Mutating a helical minibinder against a DUF1579 domain

The site on this DUF1579 domain-containing protein, from a Saprospiraceae bacterium, posed a mixed chemical problem. Its strands displayed leucine, valine and aromatic side chains alongside charged ones, while the adjoining loops offered small polar residues and backbone groups. A binder had to cover the greasy surfaces without stranding their polar neighbors away from water. Nothing here rests on a binding measurement: every structure and every effect was computed.

Target sequence: MKKINGLVLVVCLSLGFNQLAAQENVKSQFDFWIGEWDVYKYGTDTLVGKSKISSILDGHGILEEYEAIGSKYRGTSLNKYNQLSGQWEQYYIDNSGLTLHLKGQLKEDKMILGNSVQRGEKTIQNRITWQAEPGKSSVRQTWTQLQEDTGNDKNKDSTDWALLFDGEYKPRSK

Starting binder, 65 residues: MIDLDKLTKAYFQGQFATQEIFHDLIEEVREELGDNEEAIEALERERDAVLDALNDAYVALRQQQ

The binder met the target with two helices. Helix 1 lay mainly against strand residues, including the target's Trp143 and Leu164, and helix 2 mainly against the loops bearing the target's Lys72 and Ser96. Each variant was made from, and compared with, the incumbent, meaning the best design up to that point. All mutations were in the binder.

Gly14 to Ala together with Gln63 to Glu was predicted to be tolerated, with about no change from the incumbent. Neither position, in helix 1 and helix 2 respectively, held a steady contact with the target before or after. Alanine usually suits a helix better than glycine, but neither that nor the added charge yielded a net gain, and the starting design stayed in place.

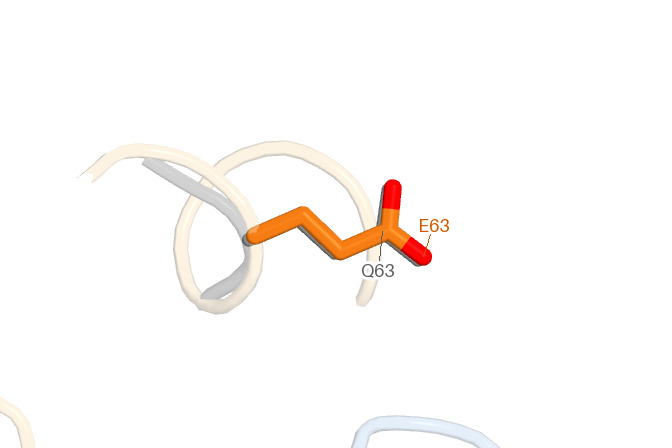
Gln63 to Glu, with no target residue near enough to draw; close-ups show the old side chain in gray, the new in orange and target residues in blue. Here and below, any dashes link polar atoms that lie close in one sampled model; only those that persist from model to model count as bonds in the text.

With Glu20 to Asp, predicted affinity decreased sharply. In helix 1, Glu20 had rested against the target's Lys41 and formed a salt bridge with it, whereas the variant could not be placed on the target with confidence. Aspartate keeps the charge but is one methylene shorter, so reach may have mattered, as may its weaker preference for helices.

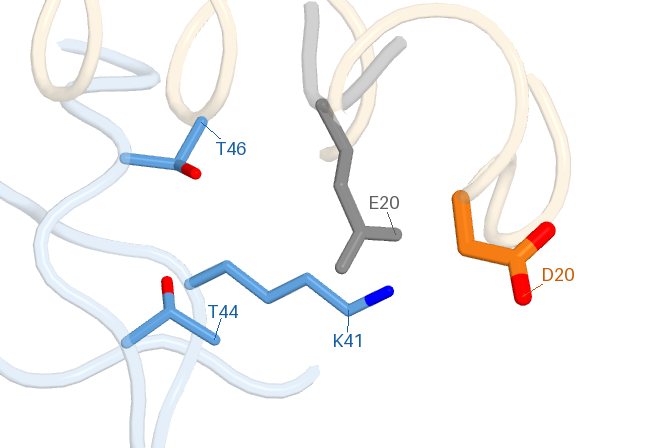
Glu20 to Asp, laid onto the earlier design's pose, with target Lys41, Thr44 and Thr46.

The combination of Lys6 to Arg, Gln19 to Glu and Asp48 to Glu was strongly disfavored by the calculation, and no reliable complex emerged. Lys6 had only grazed the target's Gln147, and the binder's Asp48, in helix 2, had lain against target Gly70. Gln19, in helix 1, had packed on the target's Val48 and hydrogen-bonded to the backbone of Val48 and Ile69. Glutamate lacks glutamine's amide donor and would bring a charge to that backbone, a plausible cost, although the three mutations could not be separated.

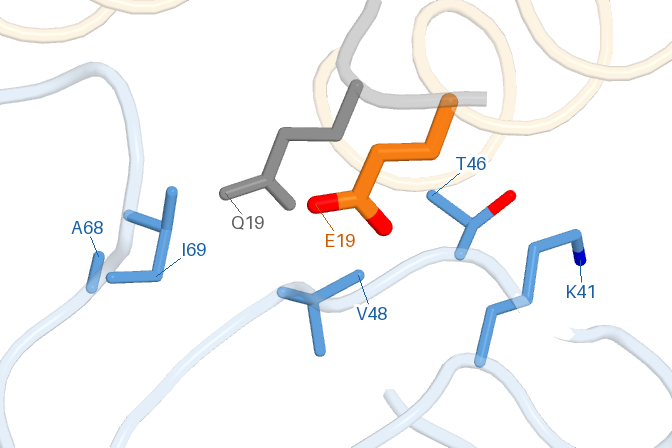
Gln19 to Glu, with target Lys41, Thr46, Val48, Ala68 and Ile69.

Tyr11 to Phe was predicted to be severely damaging. This helix 1 tyrosine had packed against the target's Tyr73, and without its hydroxyl the binding arrangement became uncertain. The contacts did not explain this, since the hydroxyl had no identified hydrogen bond to the target and the ring remained.

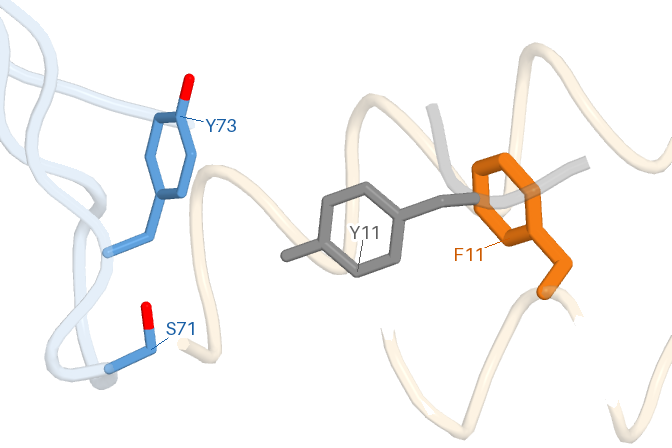
Tyr11 to Phe, with target Ser71 and Tyr73.

Asn55 to Gly was predicted to diminish binding. Asn55, in helix 2, had leaned on the target's Lys72, and glycine made no lasting contact. One turn along, the binder's Tyr58 also lost its packing on target Tyr73 and its hydrogen bond to target Asp94. Removing the side chain probably left this loop less well covered and may have loosened the helix. The starting design remained the incumbent.

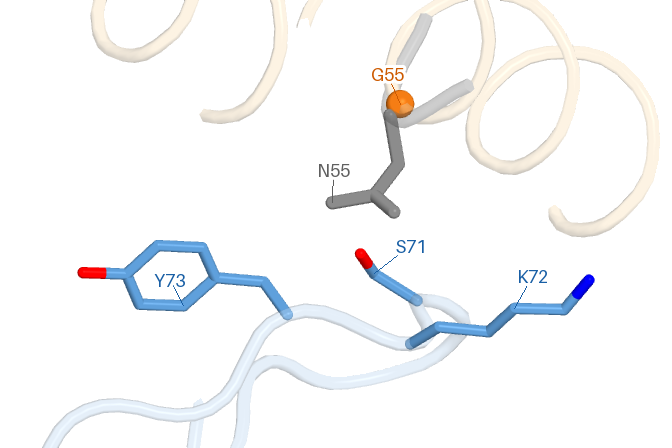
Asn55 to Gly, with target Ser71, Lys72 and Tyr73.

Predicted affinity decreased greatly when Thr8 to Phe, Glu20 to Leu and Arg62 to Phe were combined. Thr8, in helix 1, had fitted against the target's Leu98 and Trp143, and Arg62, in helix 2, against its Ser96 and Leu98. The variant had no trustworthy placement. Leucine could not keep the salt bridge to target Lys41, and either new ring might have crowded the area around Leu98, but no single culprit could be identified.

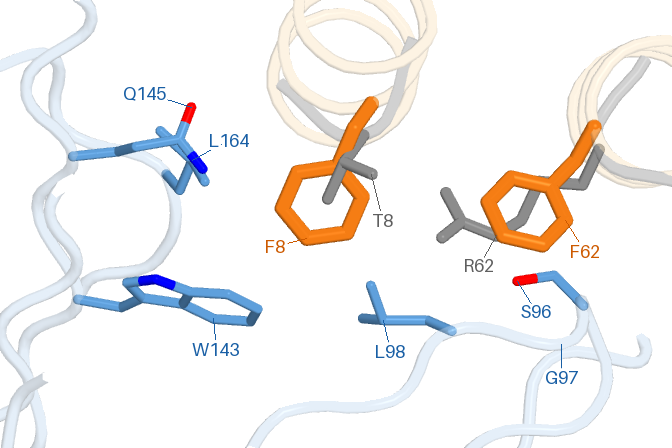
Thr8 to Phe and Arg62 to Phe, with target Ser96, Gly97, Leu98, Trp143, Gln145 and Leu164.

Phe16 to Leu with His23 to Gln, both in helix 1, left predicted affinity about unchanged. Leucine still touched the target's Lys41 and Val48 but no longer reached Phe165 or Asp166. Glutamine kept the contact with target Thr46 and gave up that with Asp45. These outlying contacts appeared dispensable, at least in this pairing, but the mutations offered no gain and were not kept.

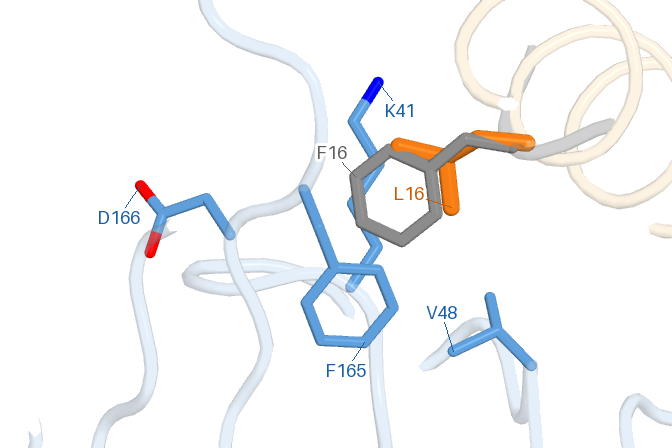
Phe16 to Leu, with target Lys41, Val48, Phe165 and Asp166.

Lys9 to Ile, Tyr11 to Phe and Leu51 to Gly were together predicted to boost binding. In helix 1, Ile9 kept the lysine's contacts with the target's Ala162 and Leu164 and added Gln145, plausibly because a branched hydrocarbon suited this largely nonpolar patch. Phe11 still packed on target Tyr73. In helix 2, Gly51 only brushed the target's Gly70 and Ser71, which leucine had pressed against.

Nearby, the binder's Asp52 gained a hydrogen bond to the backbone of target Lys72, and Asn55 came against Tyr73, suggesting that less bulk let helix 2 settle differently. The binder's Gln19 gained packing on target Ile69 but lost its bond to the Val48 backbone, and Thr8 left target Leu98. No mutation could be credited individually, and since Tyr11 to Phe had fared so badly alone, its effect seemed to depend on context. All three were carried into the new incumbent.

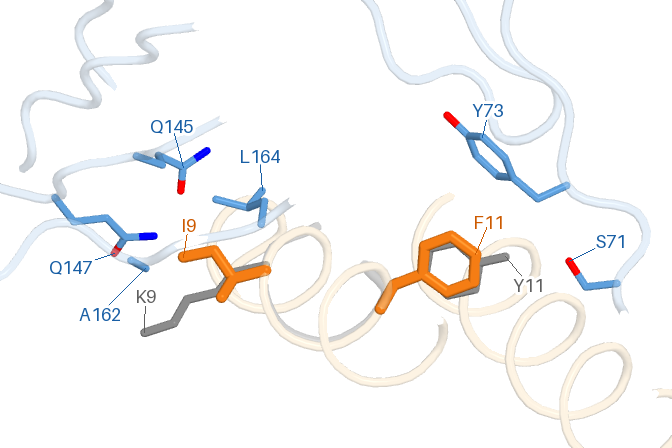
Lys9 to Ile and Tyr11 to Phe, with target Ser71, Tyr73, Gln145, Gln147, Ala162 and Leu164.

The calculation disfavored Tyr58 to Phe combined with Arg62 to Lys, both in helix 2. Tyr58 had hydrogen-bonded to the target's Asp94 and Ser96 and packed on Tyr73 and Ser96, of which phenylalanine retained only the Ser96 packing. Arg62 had lain across target Ser96, Gly97 and Leu98, which lysine scarcely reached. Either change could have weakened the hold on this turn, and both were dropped.

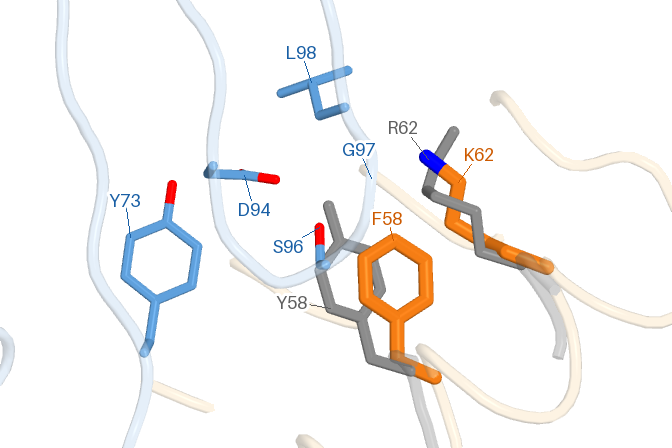
Tyr58 to Phe and Arg62 to Lys, with target Tyr73, Asp94, Ser96, Gly97 and Leu98.

Arg62 to Ala was predicted to be highly damaging, and the variant yielded no dependable model of the complex. A methyl group could hardly span the target's Ser96, Gly97 and Leu98 as arginine had, which suggested that this coverage helped anchor the far end of helix 2.

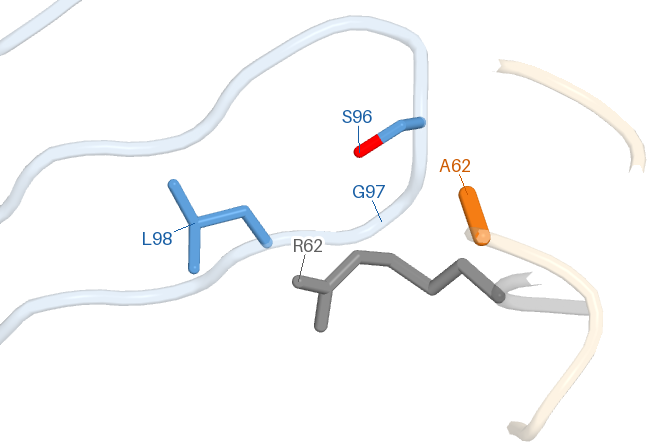
Arg62 to Ala, laid onto the earlier design's pose, with target Ser96, Gly97 and Leu98.

Arg62 to Gln also decreased predicted affinity, though less drastically. Glutamine hydrogen-bonded to the backbone of the target's Ser96 but lost the packing along the turn. Other contacts shifted as they had in the lysine-bearing variant: the binder's Thr8 left target Trp143 and Gln15 lost a hydrogen bond to target Ser71, while Phe12 gained target Leu98. The new bond apparently could not replace arginine's length and broad, flat end, so Arg62 stayed.

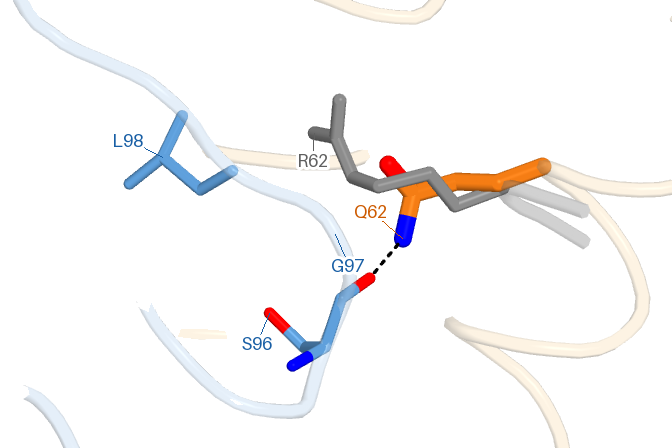
Arg62 to Gln, with target Ser96, Gly97 and Leu98.

A variant carrying Ile9 to Met, Gly51 to Tyr and Tyr58 to Met was predicted to diminish binding severely. With no credible placement, its new contacts were unknown. It replaced the branched residue on the target's Gln145, Ala162 and Leu164, put a large ring close to target Gly70 and Ser71, and removed the hydroxyl that bonded to target Asp94 and Ser96. Crowding at position 51 was one possible cause among these.

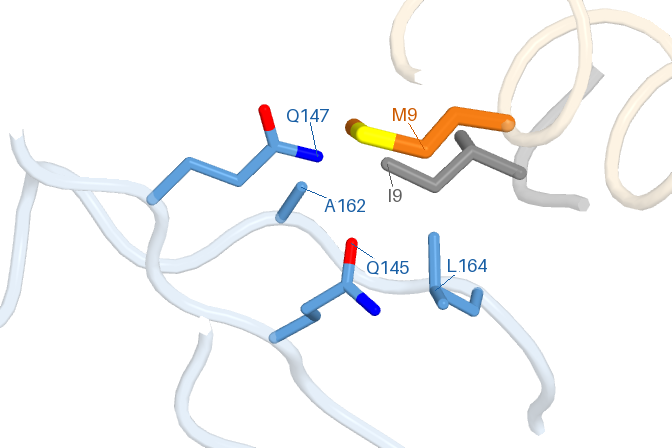
Ile9 to Met, with target Gln145, Gln147, Ala162 and Leu164.

Predicted affinity increased with Asn55 to Tyr. In the incumbent, Asn55 had packed only on the target's Tyr73. The tyrosine spread across Lys72, Tyr73 and Asn95 and hydrogen-bonded to both the backbone and side chain of Asn95. A large ring evidently could bridge the two target loops, consistent with the earlier setback for glycine. The binder's Tyr58 again lost target Tyr73 and Asp94, so those contacts were not essential to a good prediction. This variant became the incumbent.

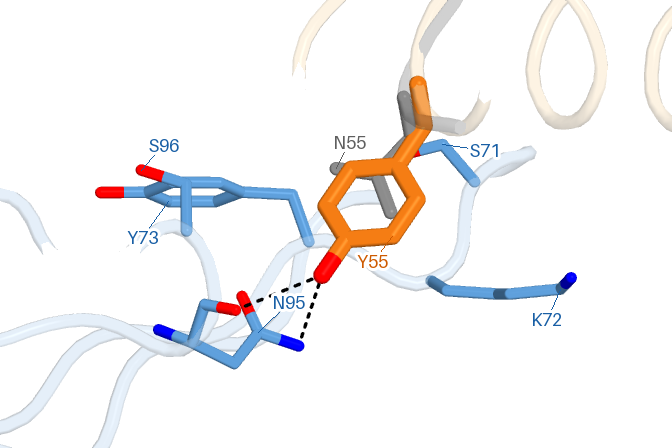
Asn55 to Tyr, with target Ser71, Lys72, Tyr73, Asn95 and Ser96.

Gln19 to Tyr, Val50 to Ile and Gln64 to Ala, taken together, were predicted to be damaging. Like the glutamine, Tyr19 packed on the target's Val48 and Ile69 and hydrogen-bonded to the Ile69 backbone. Position 50 in helix 2 and position 64 in the tail had no steady target contact in either form. The contacts therefore left the decline unexplained, and the incumbent stood.

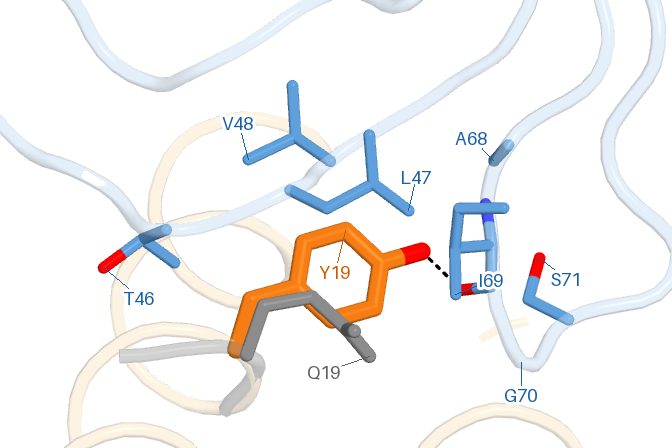
Gln19 to Tyr, with target Thr46, Leu47, Val48, Ala68, Ile69, Gly70 and Ser71.

For Gln13 to Pro, the calculation was strongly unfavorable. The glutamine's hydrogen bond to the backbone of target Leu163 gave way to packing on Leu164. The binder's Phe16 also lost the target's Lys41 and Asp166, and a few contacts gained elsewhere did not compensate. Proline has no backbone NH, so it probably distorted helix 1 as well as removing a polar anchor.

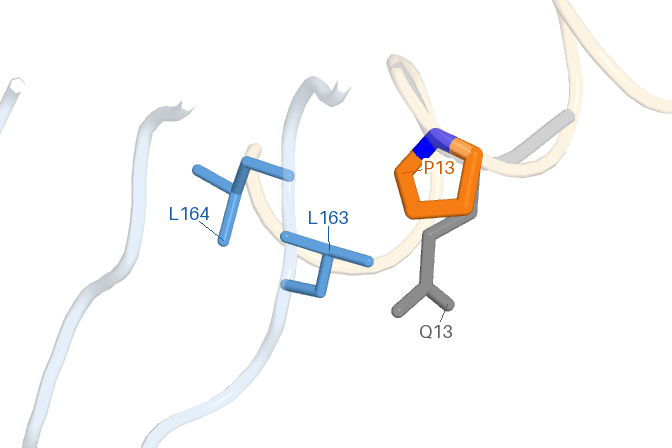
Gln13 to Pro, with target Leu163 and Leu164.

Thr18 to Ile with Tyr55 to Phe was predicted to be advantageous. Phe55 lost the hydrogen bonds to the target's Asn95 but kept the packing on Lys72, Tyr73 and Asn95 and added Ser96, while the binder's Gln19 stopped packing on target Ile69. This suggested that the ring mattered more than its hydroxyl. Position 18, in helix 1, had no steady target contact as either residue, but isoleucine might have helped the binder's fold, so the credit could not be divided. Both mutations were kept.

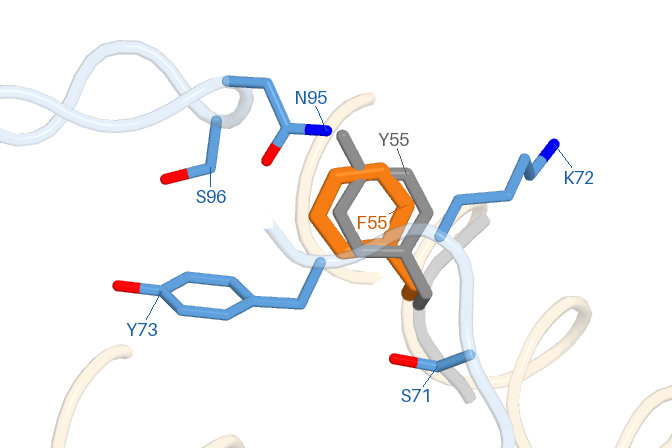
Tyr55 to Phe, with target Ser71, Lys72, Tyr73, Asn95 and Ser96.

That variant was the best overall, with a confidently modelled interface and predicted binding far better than at the start. It carried Lys9 to Ile, Tyr11 to Phe, Thr18 to Ile, Leu51 to Gly and Asn55 to Phe.

Final binder: MIDLDKLTIAFFQGQFAIQEIFHDLIEEVREELGDNEEAIEALERERDAVGDALFDAYVALRQQQ

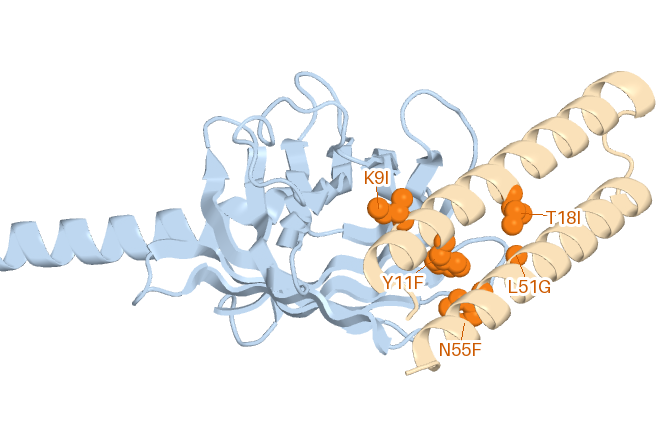
The whole final complex, with the target in pale blue, the binder in pale orange and side chains that differ from the start as orange spheres.

The predictions favored a nonpolar center with well-placed polar groups around it. On helix 1, that meant Ile9 over the target's Ala162 and Leu164, an aromatic residue at 11 against target Tyr73, and the unvaried Phe12 among target Tyr73, Leu98, Trp143 and Leu164. Around these, Gln13 and Gln19 bonded to target backbone, and Glu20 reached target Lys41. The binder's Asp5 and Asp56 paired with target Arg119 and Lys72 but were never tested. On helix 2, the predictions favored an aromatic ring at 55 between the loops, Tyr58 beside target Ser96, and the full length of Arg62 along Ser96 and Leu98. Glycine at 51, like Ile9 and Phe11, was supported only in combination.

The changes to avoid, by these predictions, were shortening Glu20 or Arg62, stripping the side chain from position 55, putting proline at 13, and removing the Tyr11 hydroxyl alone from the starting design. Bulky rings at 8, 19, 51 and 62 appeared only in disfavored combinations and so remained suspect without being individually convicted.